The target was an ADF-H (actin-depolymerizing factor homology) domain-containing protein from a fungus classed as Agaricomycetes incertae sedis. Its site combined the N-terminal loop, a stretch ending in a strand, and a helix with the loop preceding it. Both the structures and the binding outcomes described here were computed rather than measured.

Target sequence: MSHTVDIPQELKDSIRKFRFARHKGNAALVVKINKQKLIMEEVETFNNITLEELADELPEASPRYVVLSYNLEHKDGRTSSPLVIINWAPSCETSLLTLHASAFLDFQSTVDVGKCLEVRDGAEGLTKDILDAKLLS

Starting design: SNLTVEEKHVPIMRELAALIRKTQRAERMLAESSSGVERAMLRARVAMLKARIIAALAYAQELEREIAQ

In silico complex, binder last:
Amino acid sequence: MSHTVDIPQELKDSIRKFRFARHKGNAALVVKINKQKLIMEEVETFNNITLEELADELPEASPRYVVLSYNLEHKDGRTSSPLVIINWAPSCETSLLTLHASAFLDFQSTVDVGKCLEVRDGAEGLTKDILDAKLLS
Amino acid sequence: SNLTVEEKHVPIMRELAALIRKTQRAERMLAESSSGVERAMLRARVAMLKARIIAALAYAQELEREIAQ
């Protein structure tokens, strides 16, 4: 895998643990690019968090990659916890967005999650209705 | 030069994109190489390209902050 931005082994291990953990409610692991070192870094992991709370925790003017364990309710009443990548790319410095976009496929390949939601408009792009539509279709 | 901040911003963003593409290509070549000499040369090239990316990002960000004022 070719990459401009390195993904350190400790981050890969943290994502792996997150993927296989059992989570209560929604959970999210948040990653950013350190532009001074050209590496990805874990910023924070949230547990039992609402989508609104998650959107409030994400920066208004900086991009992030998020691995979300989403508490999905199916029509028959079953629940599941599918993983989805939130590509958090709000309006901000074009240079930061360029670097963020250039490394996304490598991140997606590393996380090994097929579903992704791009969010450009902050909290309005990260809602239950949007995630349900993405995941139940 | 008498270029505006906006006129300086276009070429630095073009350079940043080119540096990213060159780095990705060099990393692919490194992943496929079995020659010790070639691998050493590619590692040096990748390191140089990444240093240029870091500098380009800093300069581009400086210009973007001036545009935002």
């Amino acid at each position: 895998m070719s990459h401009t931005v390195d993904i350190p082994q400790e981050l890969k291990d943290s994502i792996r643990k997150f993927r296989f953990a059992r989570h209560k409610g929604n959970a999210a692991l948040v990653v950013k690019i350190n532009k001074q070192k050209l590496i990805m870094e874990e910023v924070e992991t949230f547990n039992n968090i609402t989508l609104e709370e998650l959107a409030d925790e994400l920066p208004e003017a900086s991009p992030r990659y998020v691995v979300l364990s989403y508490n999905l309710e199916h029509k028959d009443g079953r629940t599941s916890s599918p993983l989805v990548i939130i590509n958090w790319a709000p309006s901000c410095e074009t240079s930061l967005l360029t670097l963020h976009a250039s490394a996304f496929l490598d991140f997606q390949s590393t996380v090994d999650v097929g579903k992704c939601l791009e969010v450009r408009d902050g909290a309005e792009g990260l809602t239950k209705d949007i995630l349900d539509a993405k995941l139940l279709s | 030069s008498n270029l505006t901040v906006e006129e300086k911003h276009v070429p630095i963003m073009r350079e940043l994109a080119a540096l990213i593409r060159k780095t990705q290509r060099a990393e692919r070549m490194l992943a496929e190489s079995s020659s010790g000499v070639e691998r050493a040369m590619l590692r040096a090239r990748v390191a140089m390209l990444k240093a240029r990316i870091i500098a380009a990002l800093a300069y581009a960000q400086e210009l973007e902050r001036e545009i935002a004022q």

The 69-residue binder presented two helices. From the first, Met13, Leu16 and Ile20 lay along the target helix between Thr94 and Ser102, while Thr23 and Glu27 met the target's N-terminal loop. From the second, Lys50, Ile53 and Ile54 gathered around target Leu38, Leu57 touched target Ser95 and Leu99, and Gln61, Glu64 and Arg65 approached target Glu93. All substitutions were in the binder, each set made on the running best and compared with it.

Round 1 introduced Lys50→Ala/Ile53→Thr, which was predicted to bind worse. Lys50 had formed a salt bridge with target Asp6, and both residues had packed against target Leu38. No reliable bound structure emerged, but removing the charge and placing a hydroxyl beside a leucine could each have been costly.

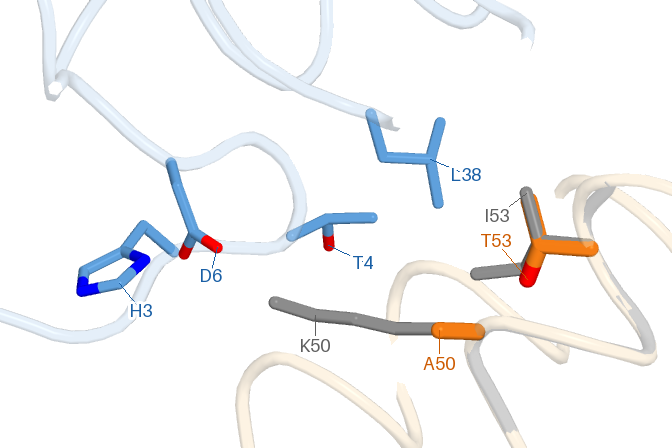
Lys50→Ala/Ile53→Thr overlaid on the earlier pose near target Asp6 and Leu38, with old side chains gray, new ones orange and target residues blue, as in all close-ups. Only one of the repeated predictions is pictured each time, with dashes for its possible hydrogen bonds; only those that persist from model to model count as bonds in the text.

With Met13→Arg/Gln24→Tyr/Glu27→Phe in round 2, computed binding went down. Met13 had rested on target Thr94 and Ser95, Gln24 had grazed target Thr4 and Ser102, and Glu27 had lain against target Ser2 and His3. The variant could not be placed with confidence, leaving open whether the new charge or the aromatic rings were responsible.

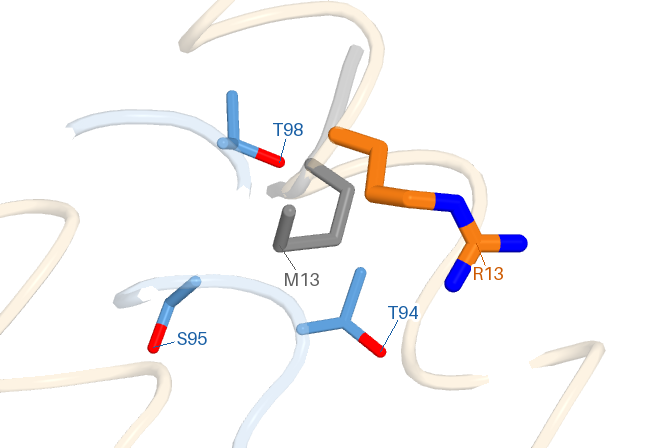
Met13→Arg overlaid on the earlier pose beside target Thr94, Ser95 and Thr98.

Round 3, Gln24→Glu/Glu27→Lys/Ile54→Val/Glu64→Tyr, came out far behind in the prediction, with no dependable binding mode. Glu64 had hydrogen-bonded to the backbone of target Thr94 and Ser95 and to the Ser95 side chain. A carboxylate suits the exposed amides at the start of a helix, and tyrosine probably could not stand in for it, although the other substitutions may have contributed.

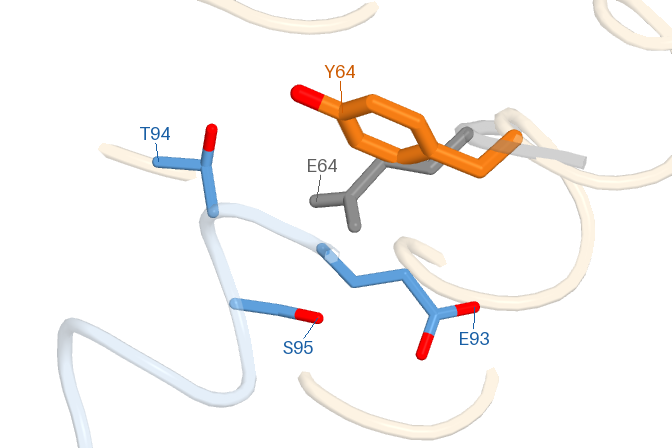
Glu64→Tyr overlaid on the earlier pose at target Glu93, Thr94 and Ser95.

In round 4, Leu16→Arg/Arg28→Lys/Gln61→Met/Glu64→Asp was expected to reduce affinity greatly. Its placement was uncertain, so only the old contacts offered clues. Aspartate kept the charge of Glu64 with less reach, methionine gave up Gln61's hydrogen bond to target Glu93, and arginine replaced a leucine packed on target Ser95.

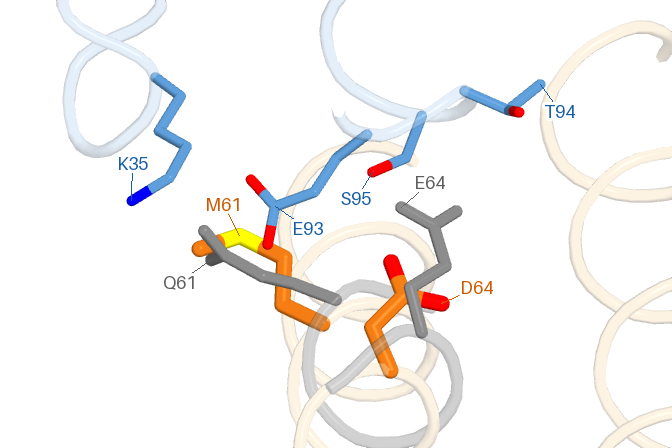
Glu64→Asp/Gln61→Met overlaid on the earlier pose near target Lys35, Glu93, Thr94 and Ser95.

For Met13→Phe/Lys50→Arg/Gln61→Asn/Glu64→Ser in round 5, predicted binding was sharply reduced, again without a trustworthy pose. Arginine preserved the charge facing target Asp6, but the shorter side chains at 61 and 64 may have fallen short of target Glu93 to Ser95. No single substitution could be blamed.

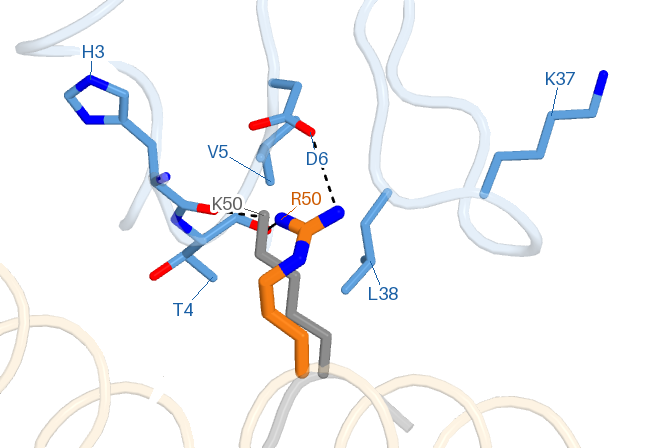
Lys50→Arg near target Thr4, Asp6, Lys37 and Leu38.

Round 6 tested Leu16→Phe/Glu27→Arg and left predicted binding essentially unchanged. Phe16 kept the contact with target Ser95 and added Thr98. Where Glu27 had sat near the like charge of target Asp6, Arg27 formed a salt bridge, and it also hydrogen-bonded to the target's His3 backbone. These contacts did not explain the absence of a gain, and the starting design remained the running best.

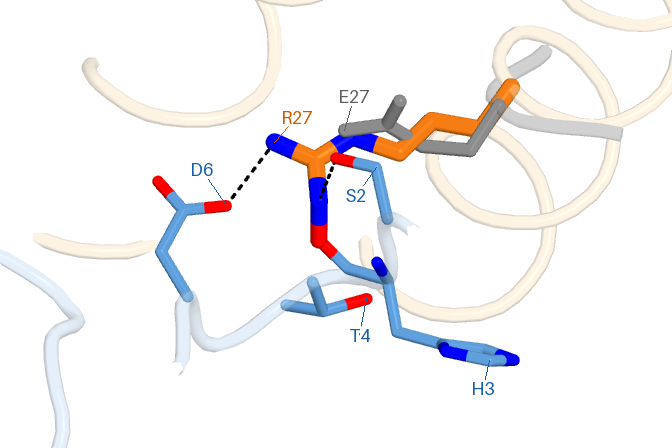
Glu27→Arg beside target Ser2, His3, Thr4 and Asp6.

The round 7 variant, Glu27→Lys/Ile54→Thr/Glu64→Asp, was predicted to bind much worse and had no well-defined position on the target. Threonine put a polar group where Ile54 had packed against target Gln36 and Leu38. As in round 4, aspartate may have been too short to maintain the hydrogen bonds of Glu64.

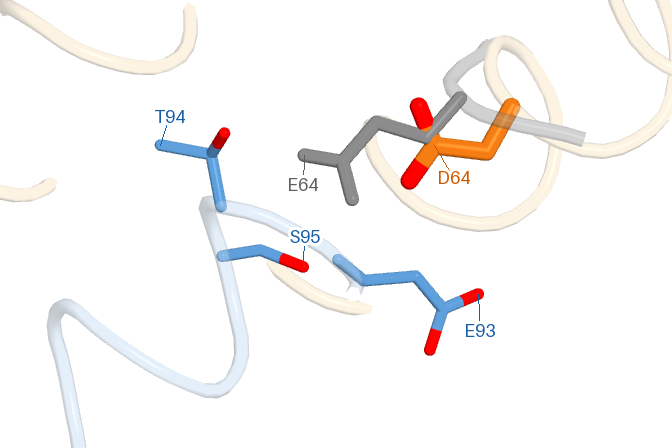
Glu64→Asp overlaid on the earlier pose at target Glu93, Thr94 and Ser95.

Thr4→Ser/Val10→Ala/Ala51→Ser, in round 8, made no appreciable difference to computed binding and was not kept. None of these binder positions, one in a loop and one in each helix, touched the target consistently before or after.

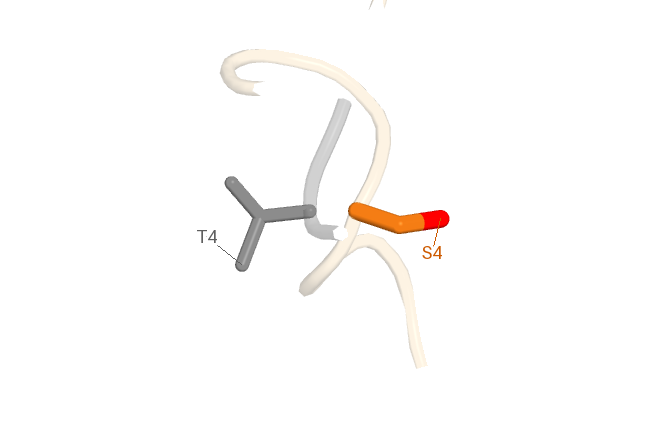
The binder's Thr4→Ser, with no target residue near enough to be drawn.

In round 9, Thr23→Val/Glu27→Arg/Met29→Gln/Ile54→Val finished level in the prediction. The valines retained their predecessors' partners, target Thr4 for position 23 and target Gln36 and Leu38 for position 54. Arg27 hydrogen-bonded to target His3 and reached Met1, this time without the salt bridge, while position 29 stayed off the interface. The set was not carried forward.

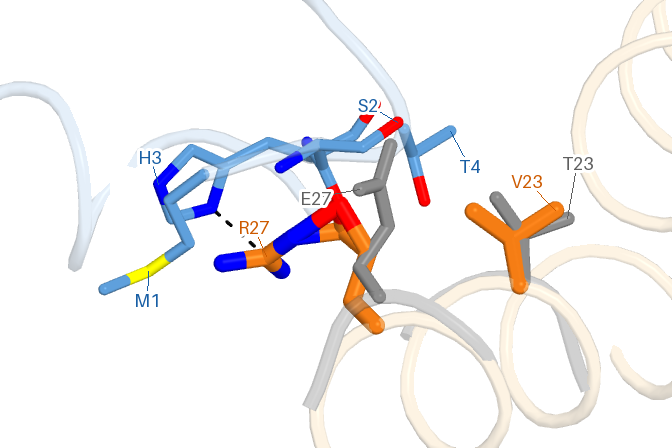
Glu27→Arg/Thr23→Val along target Met1 to Thr4.

Round 10 introduced Glu32→Arg/Ile53→Val, which was predicted to bind better and became the running best. Val53 touched target Thr4 as well as Leu38, and the binder's Ile20 gained a backbone hydrogen bond to that threonine. A smaller, still nonpolar side chain may have let the target's N-terminal loop settle closer. Position 32 made no steady contact, but an effect of its charge reversal could not be excluded.

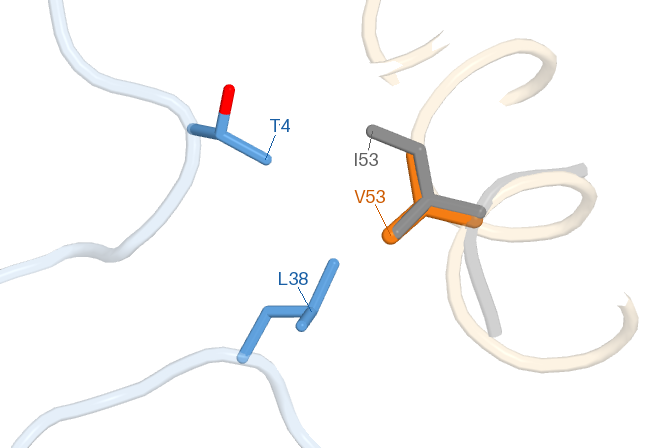
Ile53→Val beside target Thr4 and Leu38.

With Gln24→Glu/Glu27→Arg in round 11, predicted binding was unchanged. Position 24 exchanged packing on target His3 for a hydrogen bond to target Ser2, and Arg27 again engaged the target's His3 backbone and Asp6. The added polar contacts brought no evident benefit, and the pair was set aside.

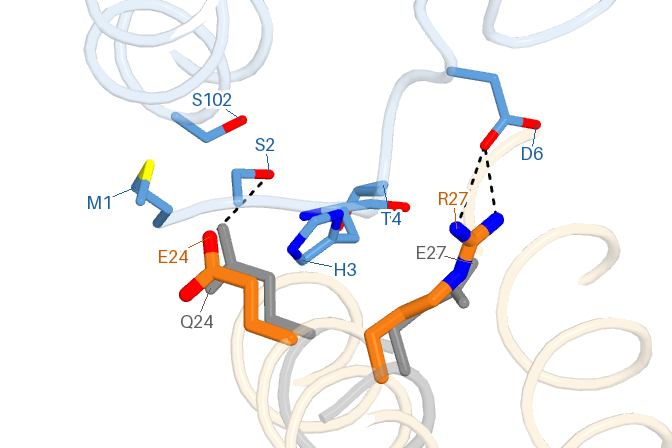
Gln24→Glu/Glu27→Arg near target Ser2, His3, Thr4 and Asp6.

Round 12, Ala17→Arg/Glu27→Arg/Met29→Gln/Lys50→Arg, came out ahead in the prediction, and all four were retained. Arg50 kept the salt bridge to target Asp6 and added hydrogen bonds to the backbone of target Thr4, Lys37 and Leu38, which a guanidinium group, with its several donors, is well built to do. Arg27 also paired with Asp6, Arg17 brushed target Thr94 and Thr98, and Gln29 made no lasting contact. Since earlier Arg27 variants had been neutral, Arg50 was a plausible but unproven source of the gain. In round 5, its companions might have masked any benefit.

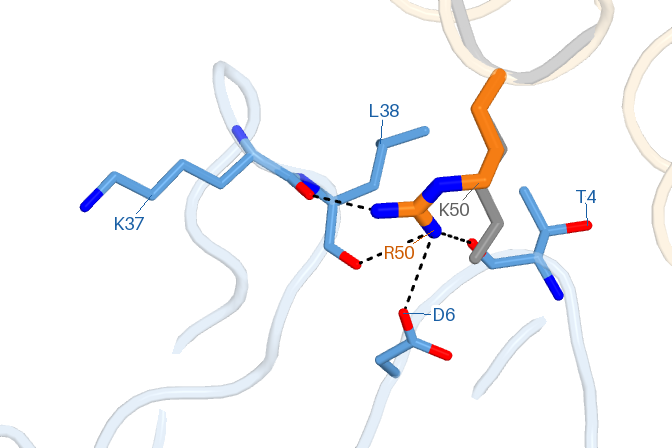
Lys50→Arg among target Thr4, Asp6, Lys37 and Leu38.

For Met13→Gln/Arg50→Leu/Ile54→Ala/Glu64→Asn in round 13, computed binding went down steeply, and no convincing complex was obtained. Leucine could supply none of Arg50's polar interactions, alanine offered less surface to target Leu38, and asparagine lacked Glu64's length and charge. Glutamine also made the contact with target Thr94 and Ser95 more polar. These likely costs could not be separated.

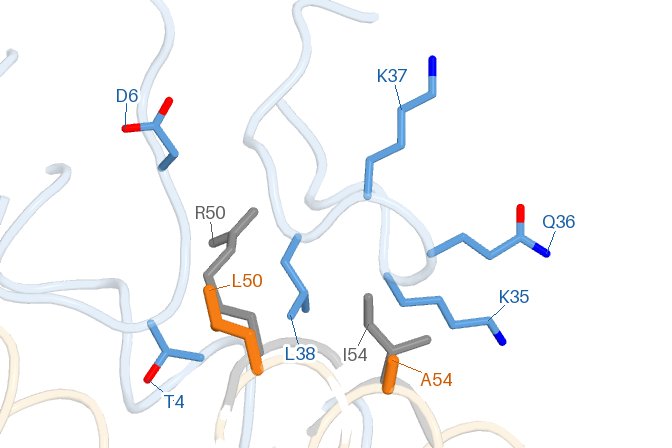
Arg50→Leu/Ile54→Ala overlaid on the earlier pose near target Asp6, Gln36 and Leu38.

Round 14 tested Gln24→Glu/Met41→Arg, with no real change in predicted binding. Glu24 only skimmed the target's N-terminal loop and Ser102, where glutamine had packed on target His3, and position 41 remained away from the interface. Arg50 lost its hydrogen bond to the target's Leu38 backbone. The running best stood.

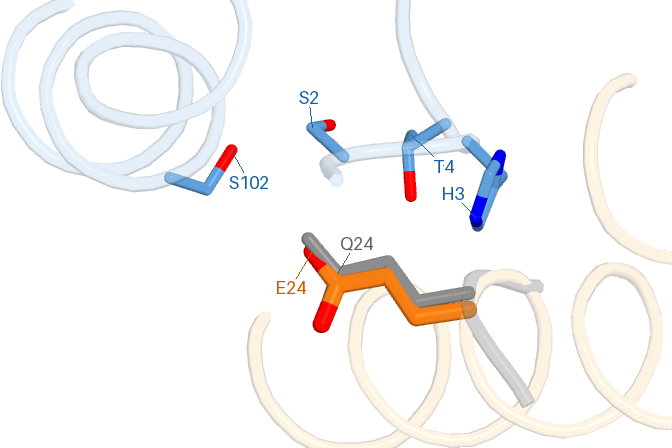
Gln24→Glu near target Ser2, His3, Thr4 and Ser102.

In round 15, Gln24→Glu/Ala26→Ser/Ile67→Met was expected to enhance affinity and was adopted. Glu24 touched the target only lightly, and positions 26 and 67 had no consistent contact. The binder's Gln61 regained a hydrogen bond to target Glu93, although Glu64 also came near that like charge. With Glu24 already present in two neutral variants, the contacts offered no clear explanation.

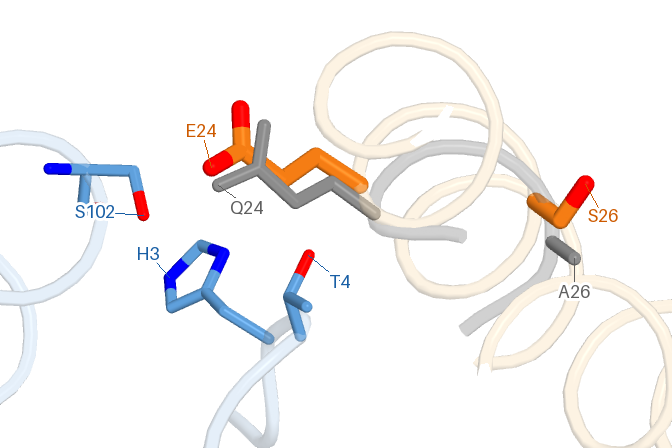
Gln24→Glu/Ala26→Ser near target His3, Thr4 and Ser102.

With Arg25→Glu/Ile54→Val in round 16, predicted binding was improved, and both were kept. Val54 packed against target Gln36 and Leu38 just as isoleucine had, and position 25 made no steady contact in either form. Valine had also appeared in the neutral round 9 and the much poorer round 3, so it could not be credited alone, and the contacts left the gain unexplained.

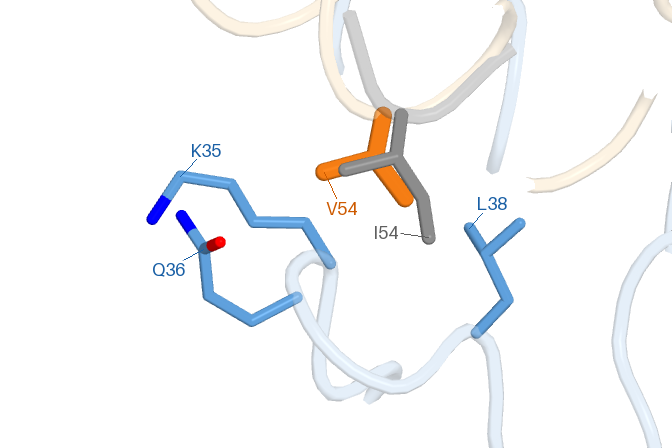
Ile54→Val beside target Lys35, Gln36 and Leu38.

The round 16 design was the best overall. It combined the substitutions of rounds 10, 12, 15 and 16, had a confidently modelled interface, and was predicted to bind far better than the starting design.

Final design: SNLTVEEKHVPIMRELRALIRKTEESRRQLARSSSGVERAMLRARVAMLRARVVAALAYAQELEREMAQ

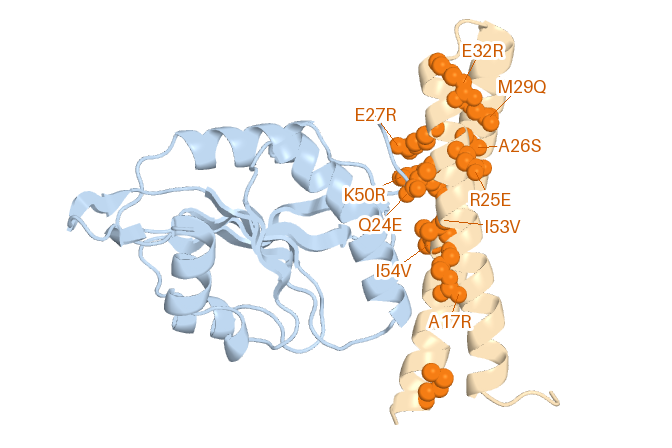
The final complex, with the target pale blue, the binder pale orange and side chains that differ from the start as orange spheres.

The predictions favored a binder held by a polar anchor at each end of the site. At one end, glutamate at 64 met the start of the target helix at Thr94 and Ser95, with Gln61 and Arg65 beside target Glu93. Every variant replacing Glu64, even with aspartate, was predicted to bind much worse, although none changed it alone. At the other end, position 50 was best served by a long, positive side chain, with arginine reaching both target Asp6 and the nearby backbone. Arginine at 27 complemented the same aspartate but showed no independent benefit.

Between the anchors, the predictions favored compact nonpolar side chains, valine in the final design, at 53 and 54 against target Leu38. Met13, Leu16 and Leu57 covered the target helix, and Ile20 and Thr23 met target Thr4. The changes to avoid, all inferred from combined substitutions, were replacing Glu64 or Met13, shortening Gln61 or removing its polarity, losing the charge at 50, and placing threonine at 53 or 54 or alanine at 54.